The target was a DUF3168 domain-containing protein from Achromobacter.

Target sequence, possibly a single domain: MALISVIVPQALNPLVADKVYPGVAPLGTEPTWIVYTAAGGFPIGDLDGPDGLRNCRLRIDIYAADLDEAEALIQGVGQALYEQLQAMPLGEWSSSREQDTNLTRITQDFSLYY

Starting minibinder sequence: MIERLIRRLYALGDPEAKKFADKMRAIVSKPGALDSPLSRAKIINALANGLIRIRRRLRRRRRRR

The two are predicted to dock like this:
């Protein structure tokens, strides 16, 4: 997981002026920001042995003022993860509204080997 | 890890796996290819994605009657 905390911000920081946080954003953070979470992973079978290859289900959450901004950013996130890391999406994004902050949240999961 | 993943591709004995491994060796041998954590992670992901895809294809052929 330490490697994920290095490579994910390196790929995504340029999109949001370095506002990329593991797990939760600092209190008082102003939109727009990205949160990433290691939400599990898939066993790889015979690659788990001496090769030491691991898989992460990488959950990306975008918090933005409105849906148009969030949607544009998740497209950029997908592009950056593919181009910088060869990480692949595990489905389409979904959106919701954070009632406490009234921000738009977009969530999408990606497959990342490390 | 990178070298071991490349060796795993060759060990499959599959023409597609060999072509992919050859391509990845060429990329890795370029100056600067492994200089950053990000570039190394990209190569690992490319190798893993390819290896898993090819293994899935080969498993389908073993099940065919």
């Amino acid at each position: 997981m330490a490697l994920i905390s290095v490579i994910v911000p390196q790929a995504l920081n340029p999109l949001v002026a370095d506002k990329v946080y593991p797990g939760v954003a600092p209190l008082g953070t102003e939109p727009t920001w990205i949160v990433y979470t290691a939400a599990g992973g898939f066993p790889i079978g015979d690659l788990d042995g001496p090769d030491g290859l691991r898989n992460c289900r990488l959950r990306i959450d975008i918090y933005a003022a409105d849906l148009d901004e969030a949607e544009a950013l998740i497209q950029g996130v997908g592009q950056a993860l593919y181009e910088q890391l060869q990480a692949m999406p595990l489905g389409e994004w979904s959106s919701s509204r954070e009632q406490d902050t009234n921000l738009t949240r977009i969530t999408q999961d990606f497959s990342l080997y490390y | 890890m990178i070298e071991r993943l490349i060796r795993r591709l060759y060990a499959l004995g599959d023409p597609e796996a060999k072509k992919f491994a050859d391509k990845m060796r060429a990329i890795v041998s370029k100056p600067g290819a492994l200089d950053s954590p990000l570039s190394r992670a990209k190569i690992i992901n490319a190798l893993a994605n390819g290896l898993i895809r090819i293994r899935r294809r080969l498993r389908r052929r073993r099940r065919r009657r």

All structures and outcomes below were computed rather than measured, and remain unverified predictions.

## Candidate 1: R8->K

In the starting design, the initial template, R8 of the binder's first helix formed salt bridges with target D46 and D51. Replacing it with lysine left predicted affinity about the same, and the template was kept. K8 lost the bridges and lay against target L47, while binder M1 gained contact with target G52. Either the bridges contributed little or the new packing offset their loss.

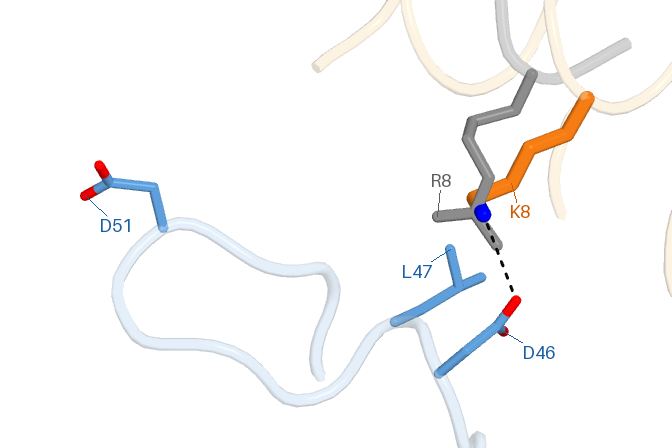
R8->K near target D46, L47 and D51, with the old side chain gray, the new one orange and target residues blue. Only one of the repeated predictions is pictured each time, with dashes for its possible hydrogen bonds; only those that persist from model to model count as bonds in the text.

## Candidate 2: I52->K

Binder I52, in the third helix, rested against target I44 and Y113. With lysine there, predicted affinity hardly moved, and the template stood. K52 only grazed Y113, suggesting that the isoleucine's hydrophobic packing was dispensable.

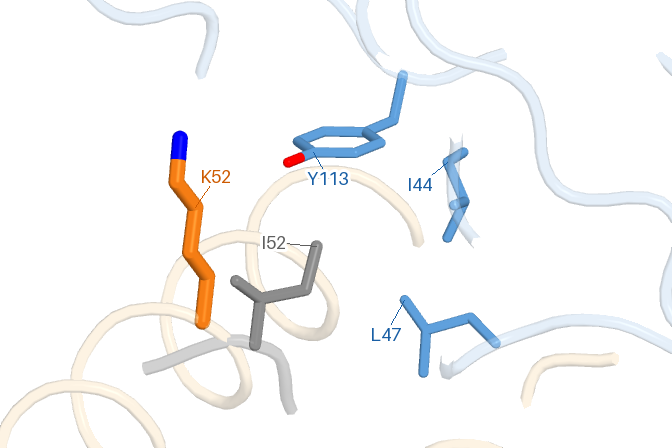
I52->K beside target I44, L47 and Y113.

## Candidate 3: N45->D

N45, in the binder's third helix, hydrogen-bonded to the backbone of target L85 and Y113 and packed against Q86 and Y113. Predicted affinity fell sharply with aspartate, which was rejected. No reliable binding arrangement emerged. Aspartate has nearly the shape of asparagine but cannot donate hydrogen bonds, so it probably brought an unsatisfied charge close to the target backbone.

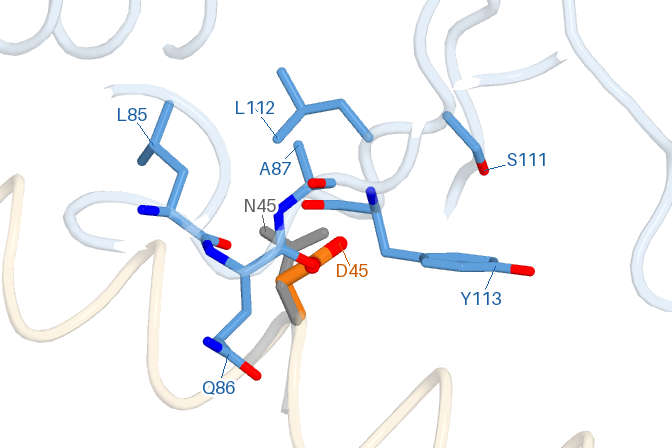
N45->D overlaid on the template's pose, near target L85, Q86 and Y113.

## Candidate 4: K42->A

One turn earlier, binder K42 hydrogen-bonded to the backbone of target E83 and ran along Q84, L85 and Q86. Shortening it to alanine lowered predicted affinity, so lysine stayed. A42 reached only L85. The loss of the hydrogen bond and of the long chain's packing likely explained the decline.

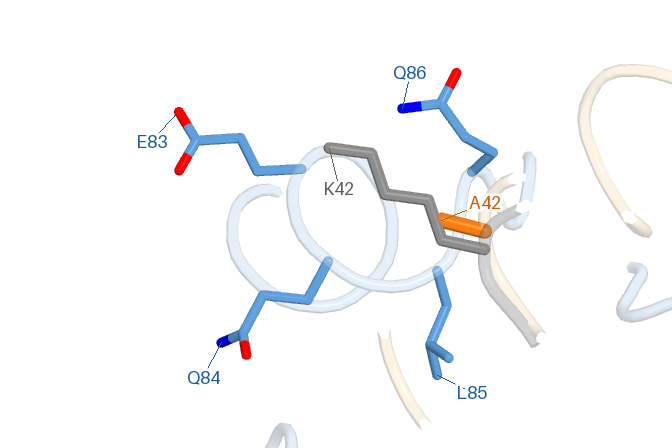
K42->A alongside target E83, Q84, L85 and Q86.

## Candidate 5: R4->F

R4, in the binder's first helix, made only glancing contact with target D51. Phenylalanine caused a large fall in predicted affinity and was discarded. F4 packed against target L47, which does not explain such a loss. A positive charge near the acidic D51 may have mattered more than the slight contact implied.

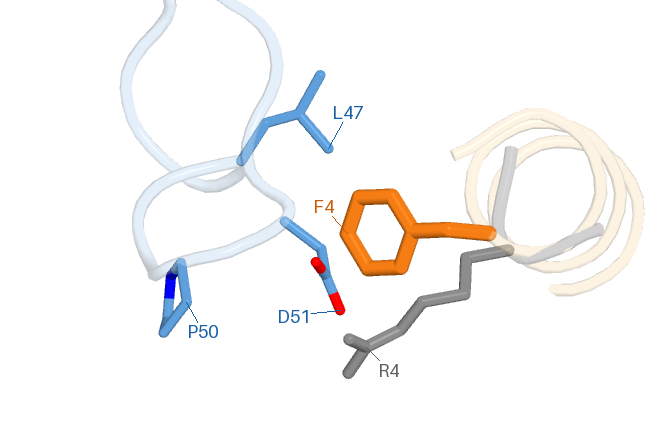
R4->F near target L47, P50 and D51.

## Candidate 6: I52->V

This substitution trimmed one carbon from binder I52, which contacted target I44 and Y113. Predicted affinity was essentially unchanged, as was the template. Like lysine before it, valine merely brushed Y113, again suggesting that close packing was optional here.

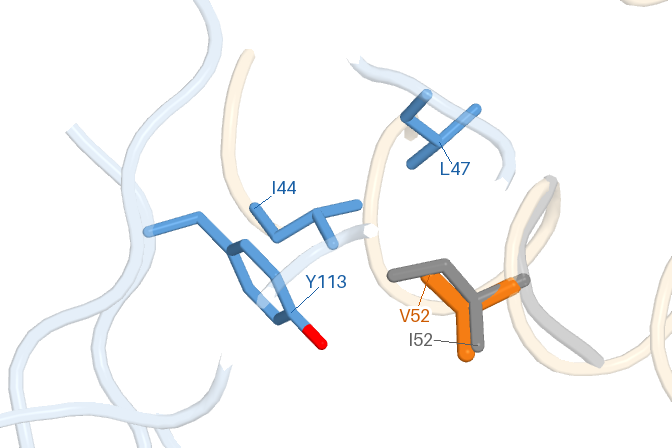
I52->V with target I44, L47 and Y113.

## Candidate 7: N45->Y

Tyrosine replaced binder N45, the hydrogen-bonding partner of the target backbone at L85 and Y113. A steep drop in predicted affinity ruled it out. The complex could not be modelled with confidence. The ring was probably too bulky to reproduce the amide's bonds, and together with the aspartate result this pointed to a site demanding both the right size and the right polar groups.

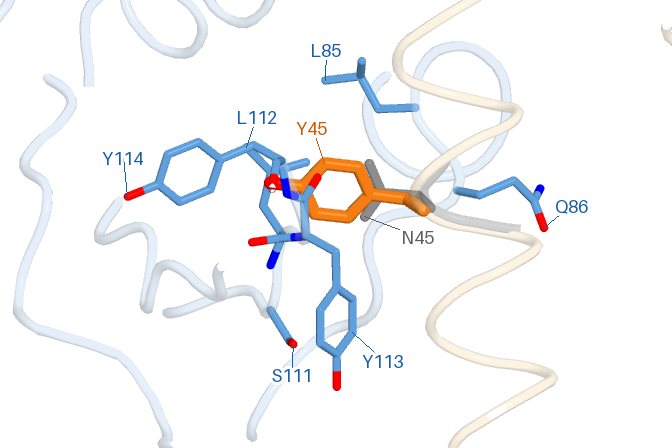
N45->Y superimposed on the template's pose, near target L85, Q86, Y113 and Y114.

## Candidate 8: K42->E

Glutamate reversed the charge of binder K42, which had bonded to the backbone of target E83 and packed against Q84, L85 and Q86. Predicted affinity fell heavily, and the candidate was dropped. No dependable pose was found. Whereas alanine simply removed the hydrogen-bond donor, glutamate likely added repulsion from the backbone carbonyl and acidic side chain of E83.

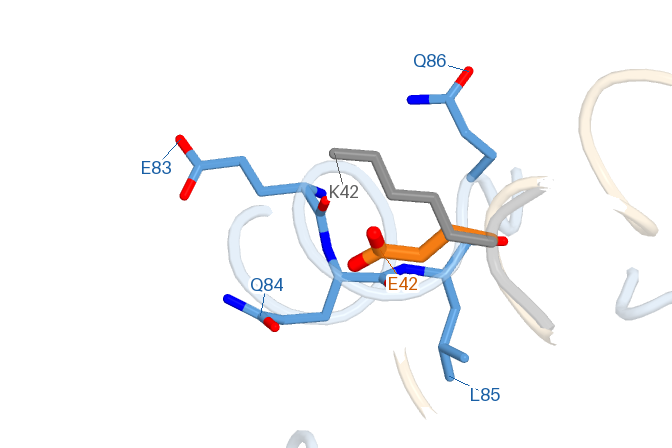
K42->E laid onto the template's pose, beside target E83, Q84, L85 and Q86.

## Candidate 9: A48->L

A48, in the binder's third helix, sat against target L53 and Y113. With leucine in its place, predicted affinity was far lower, and alanine was retained. The binder had no well-defined placement. Although leucine suited the hydrophobic neighbours chemically, there was probably little room for more than a methyl group.

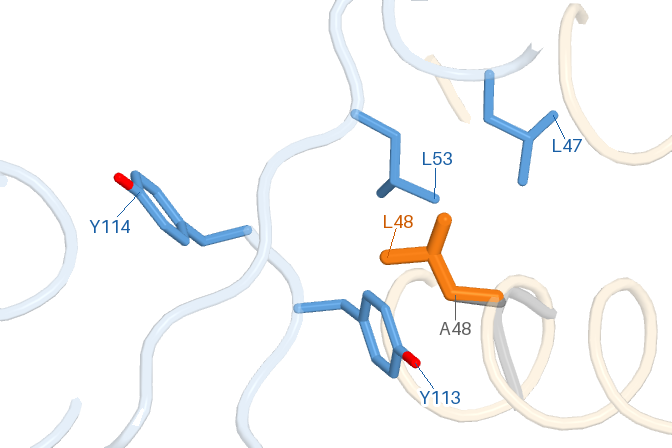
A48->L placed on the template's pose, near target L47, L53, Y113 and Y114.

## Candidate 10: L38->M

Binder L38, early in the third helix, contacted the helical target residues I7, Q10, Q84 and L85. Methionine raised predicted affinity, and this candidate became the template. M38 kept those partners and also reached target A11, while binder I44 came to rest on target Y113. The longer, unbranched side chain probably fitted further between the target helices.

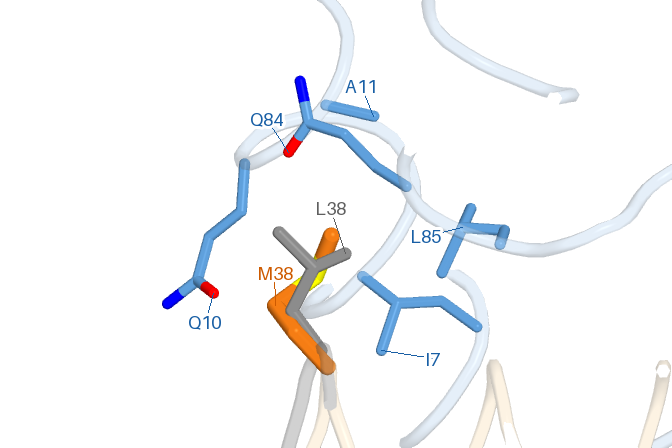
L38->M among target I7, Q10, A11, Q84 and L85.

## Candidate 11: N49->T

N49, in the binder's third helix, hydrogen-bonded to the backbone of target Q86. On substitution with threonine, predicted affinity dropped steeply, and the M38 template stood. The binding geometry became uncertain. Threonine's hydroxyl lies closer to the main chain than asparagine's amide and likely could not reach Q86. Its branched shape also suits helices poorly.

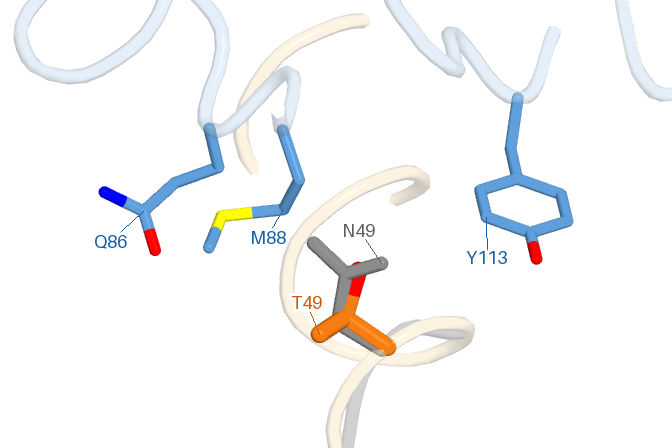
N49->T overlaid on the template's pose, near target Q86, M88 and Y113.

## Candidate 12: N45->E + I52->V

In the template, binder N45 bonded to the backbone of target L85 and Y113 and packed against both and Q86, while binder I52 touched Y113. Changing them together produced a large fall in predicted affinity, and neither substitution was kept. No credible pose remained. Glutamate was the likelier cause, since it cannot donate hydrogen bonds and valine had been tolerated earlier, but this pair alone could not separate them.

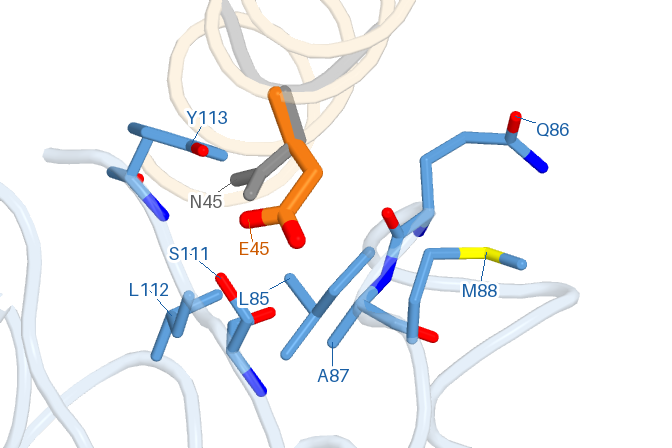
N45->E mapped onto the template's pose, near target L85, Q86 and Y113.

## Candidate 13: I52->V

Valine alone now replaced binder I52, which lay against target Y113 in the M38 template. Predicted affinity held roughly steady, and the template was retained. V52 scarcely reached Y113, and binder I44 lost its contact with that residue. This tolerance pointed to N45->E as the main cause of the preceding fall.

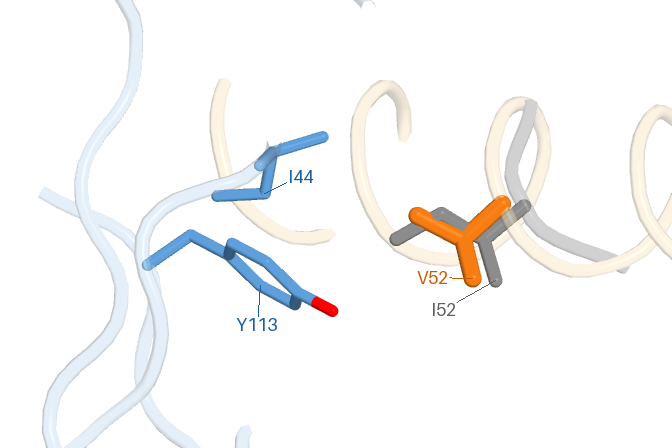
I52->V near target I44 and Y113.

## Candidate 14: R65->Q

R65, at the binder's C-terminus, had no persistent contact with the target. Glutamine made no appreciable difference to predicted affinity and was not adopted. Q65 also stayed clear of the target, so this terminal charge appeared unimportant.

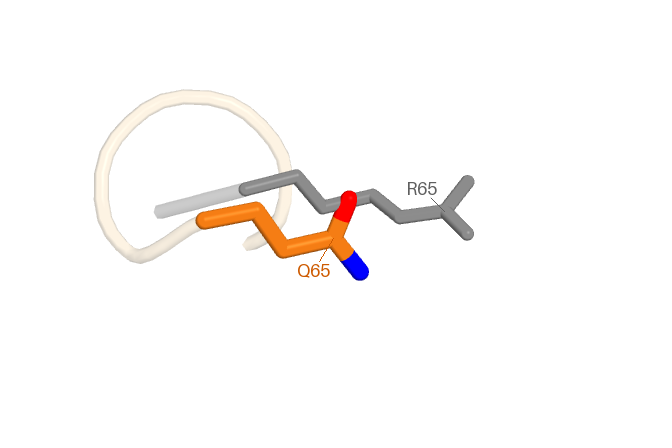
R65->Q, with no target residue close enough to be drawn.

## Candidate 15: L5->F + P37->K

Binder L5, in the first helix, contacted target L47 and L53, and P37, at the start of the third helix, contacted target V6. Predicted affinity fell for the pair, which was set aside. F5 kept only L53, K37 touched target L3 instead of V6, and binder M1 lost contact with L53. Poorer packing by the ring or the loss of a helix-starting proline could have been responsible, but neither was tested alone.

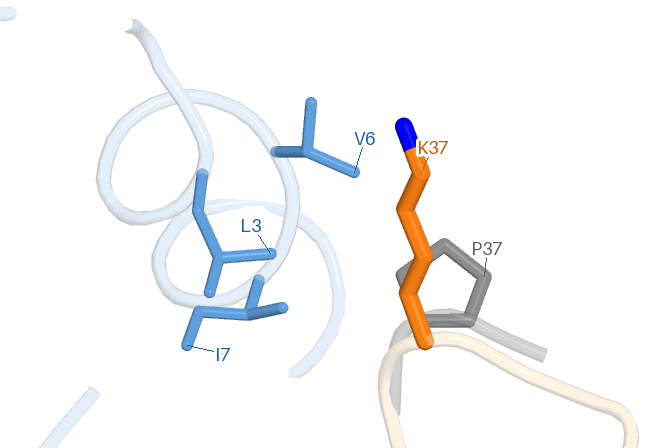
P37->K near target L3, V6 and I7.

## Candidate 16: K19->R + F20->I

K19 and F20 belonged to the binder's second helix, and neither touched the target consistently. With both replaced, predicted affinity rose, and the pair joined M38 in the template. R19 and I20 likewise stayed away from the target, so contacts did not explain the gain. An effect on the binder's own fold was possible, though neither substitution could be credited individually.

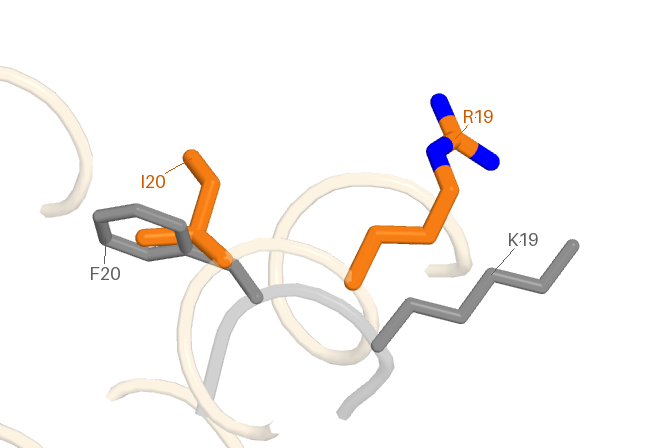
K19->R + F20->I, with no target residue within drawing distance.

## Candidate 17: A41->I

Binder A41, in the third helix, touched only target I7. Isoleucine brought a rise in predicted affinity and was carried forward. I41 contacted target L3, I7, L85 and Y114, although binder P37 lost contact with V6 and binder N45 no longer packed against L85. The larger side chain probably filled a hydrophobic hollow that alanine had left partly empty.

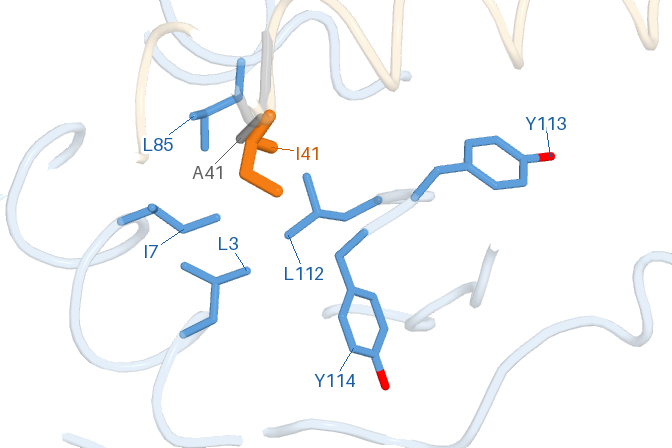
A41->I among target L3, I7, L85 and Y114.

## Candidate 18: R61->E

R61, late in the binder's third helix, made no lasting contact with the target. Reversing its charge left predicted affinity much as before, and the template was kept. E61 was also away from the interface, which likely explained the indifference.

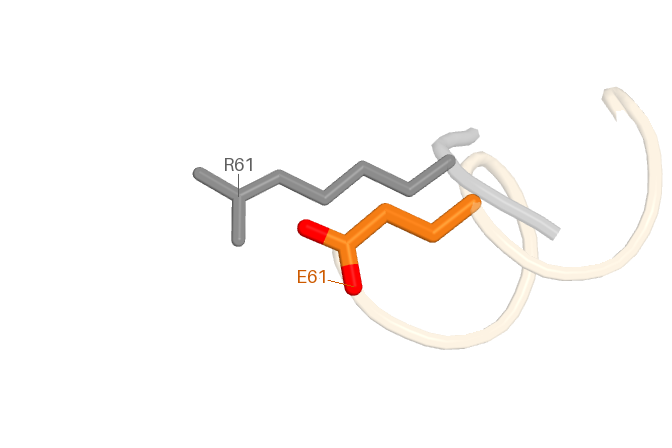
R61->E, with no target residue near enough to be shown.

## What the predictions favored

The best design overall was candidate 17, carrying K19->R + F20->I + L38->M + A41->I. Its interface was modelled with confidence, and its predicted affinity was far above that of the starting design.

Final sequence: MIERLIRRLYALGDPEAKRIADKMRAIVSKPGALDSPMSRIKIINALANGLIRIRRRLRRRRRRR

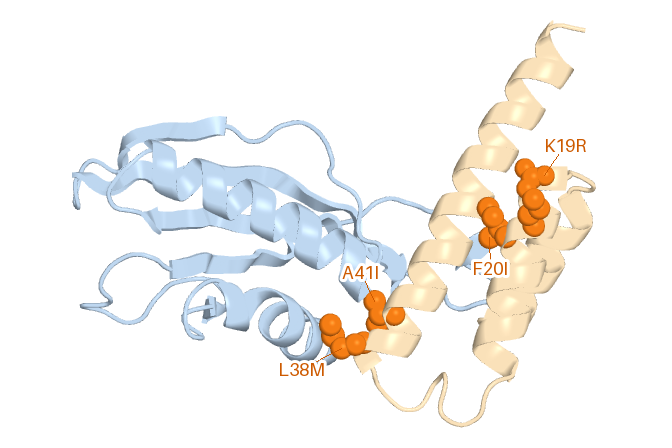
The final complex, with the target pale blue, the binder pale orange and side chains that differ from the start as orange spheres.

The predictions favored a binder whose third helix paired hydrophobic packing with hydrogen bonds to the target backbone. At one end, methionine at binder position 38 and isoleucine at 41 covered the patch around target I7 and L85. In the middle, binder K42 bonded to the backbone of target E83, N45 to that of L85 and Y113, and N49 to that of Q86. Every replacement tried at these polar positions lowered predicted affinity. Position 48 favored a small side chain against target L53 and Y113.

Near the target's acidic D46 and D51, arginine was preferred to phenylalanine at binder position 4, whereas position 8 accepted lysine. Binder L51 and R55 contacted target L47 and D46, respectively, but were never varied. Positions 52, 61 and 65 tolerated the changes tried, and the R19 and I20 pair helped without touching the target. The predictions argued most strongly against acidic residues at binder positions 42 and 45, added bulk at 45 or 48, an aromatic ring at 4, and a shorter side chain such as threonine at 49.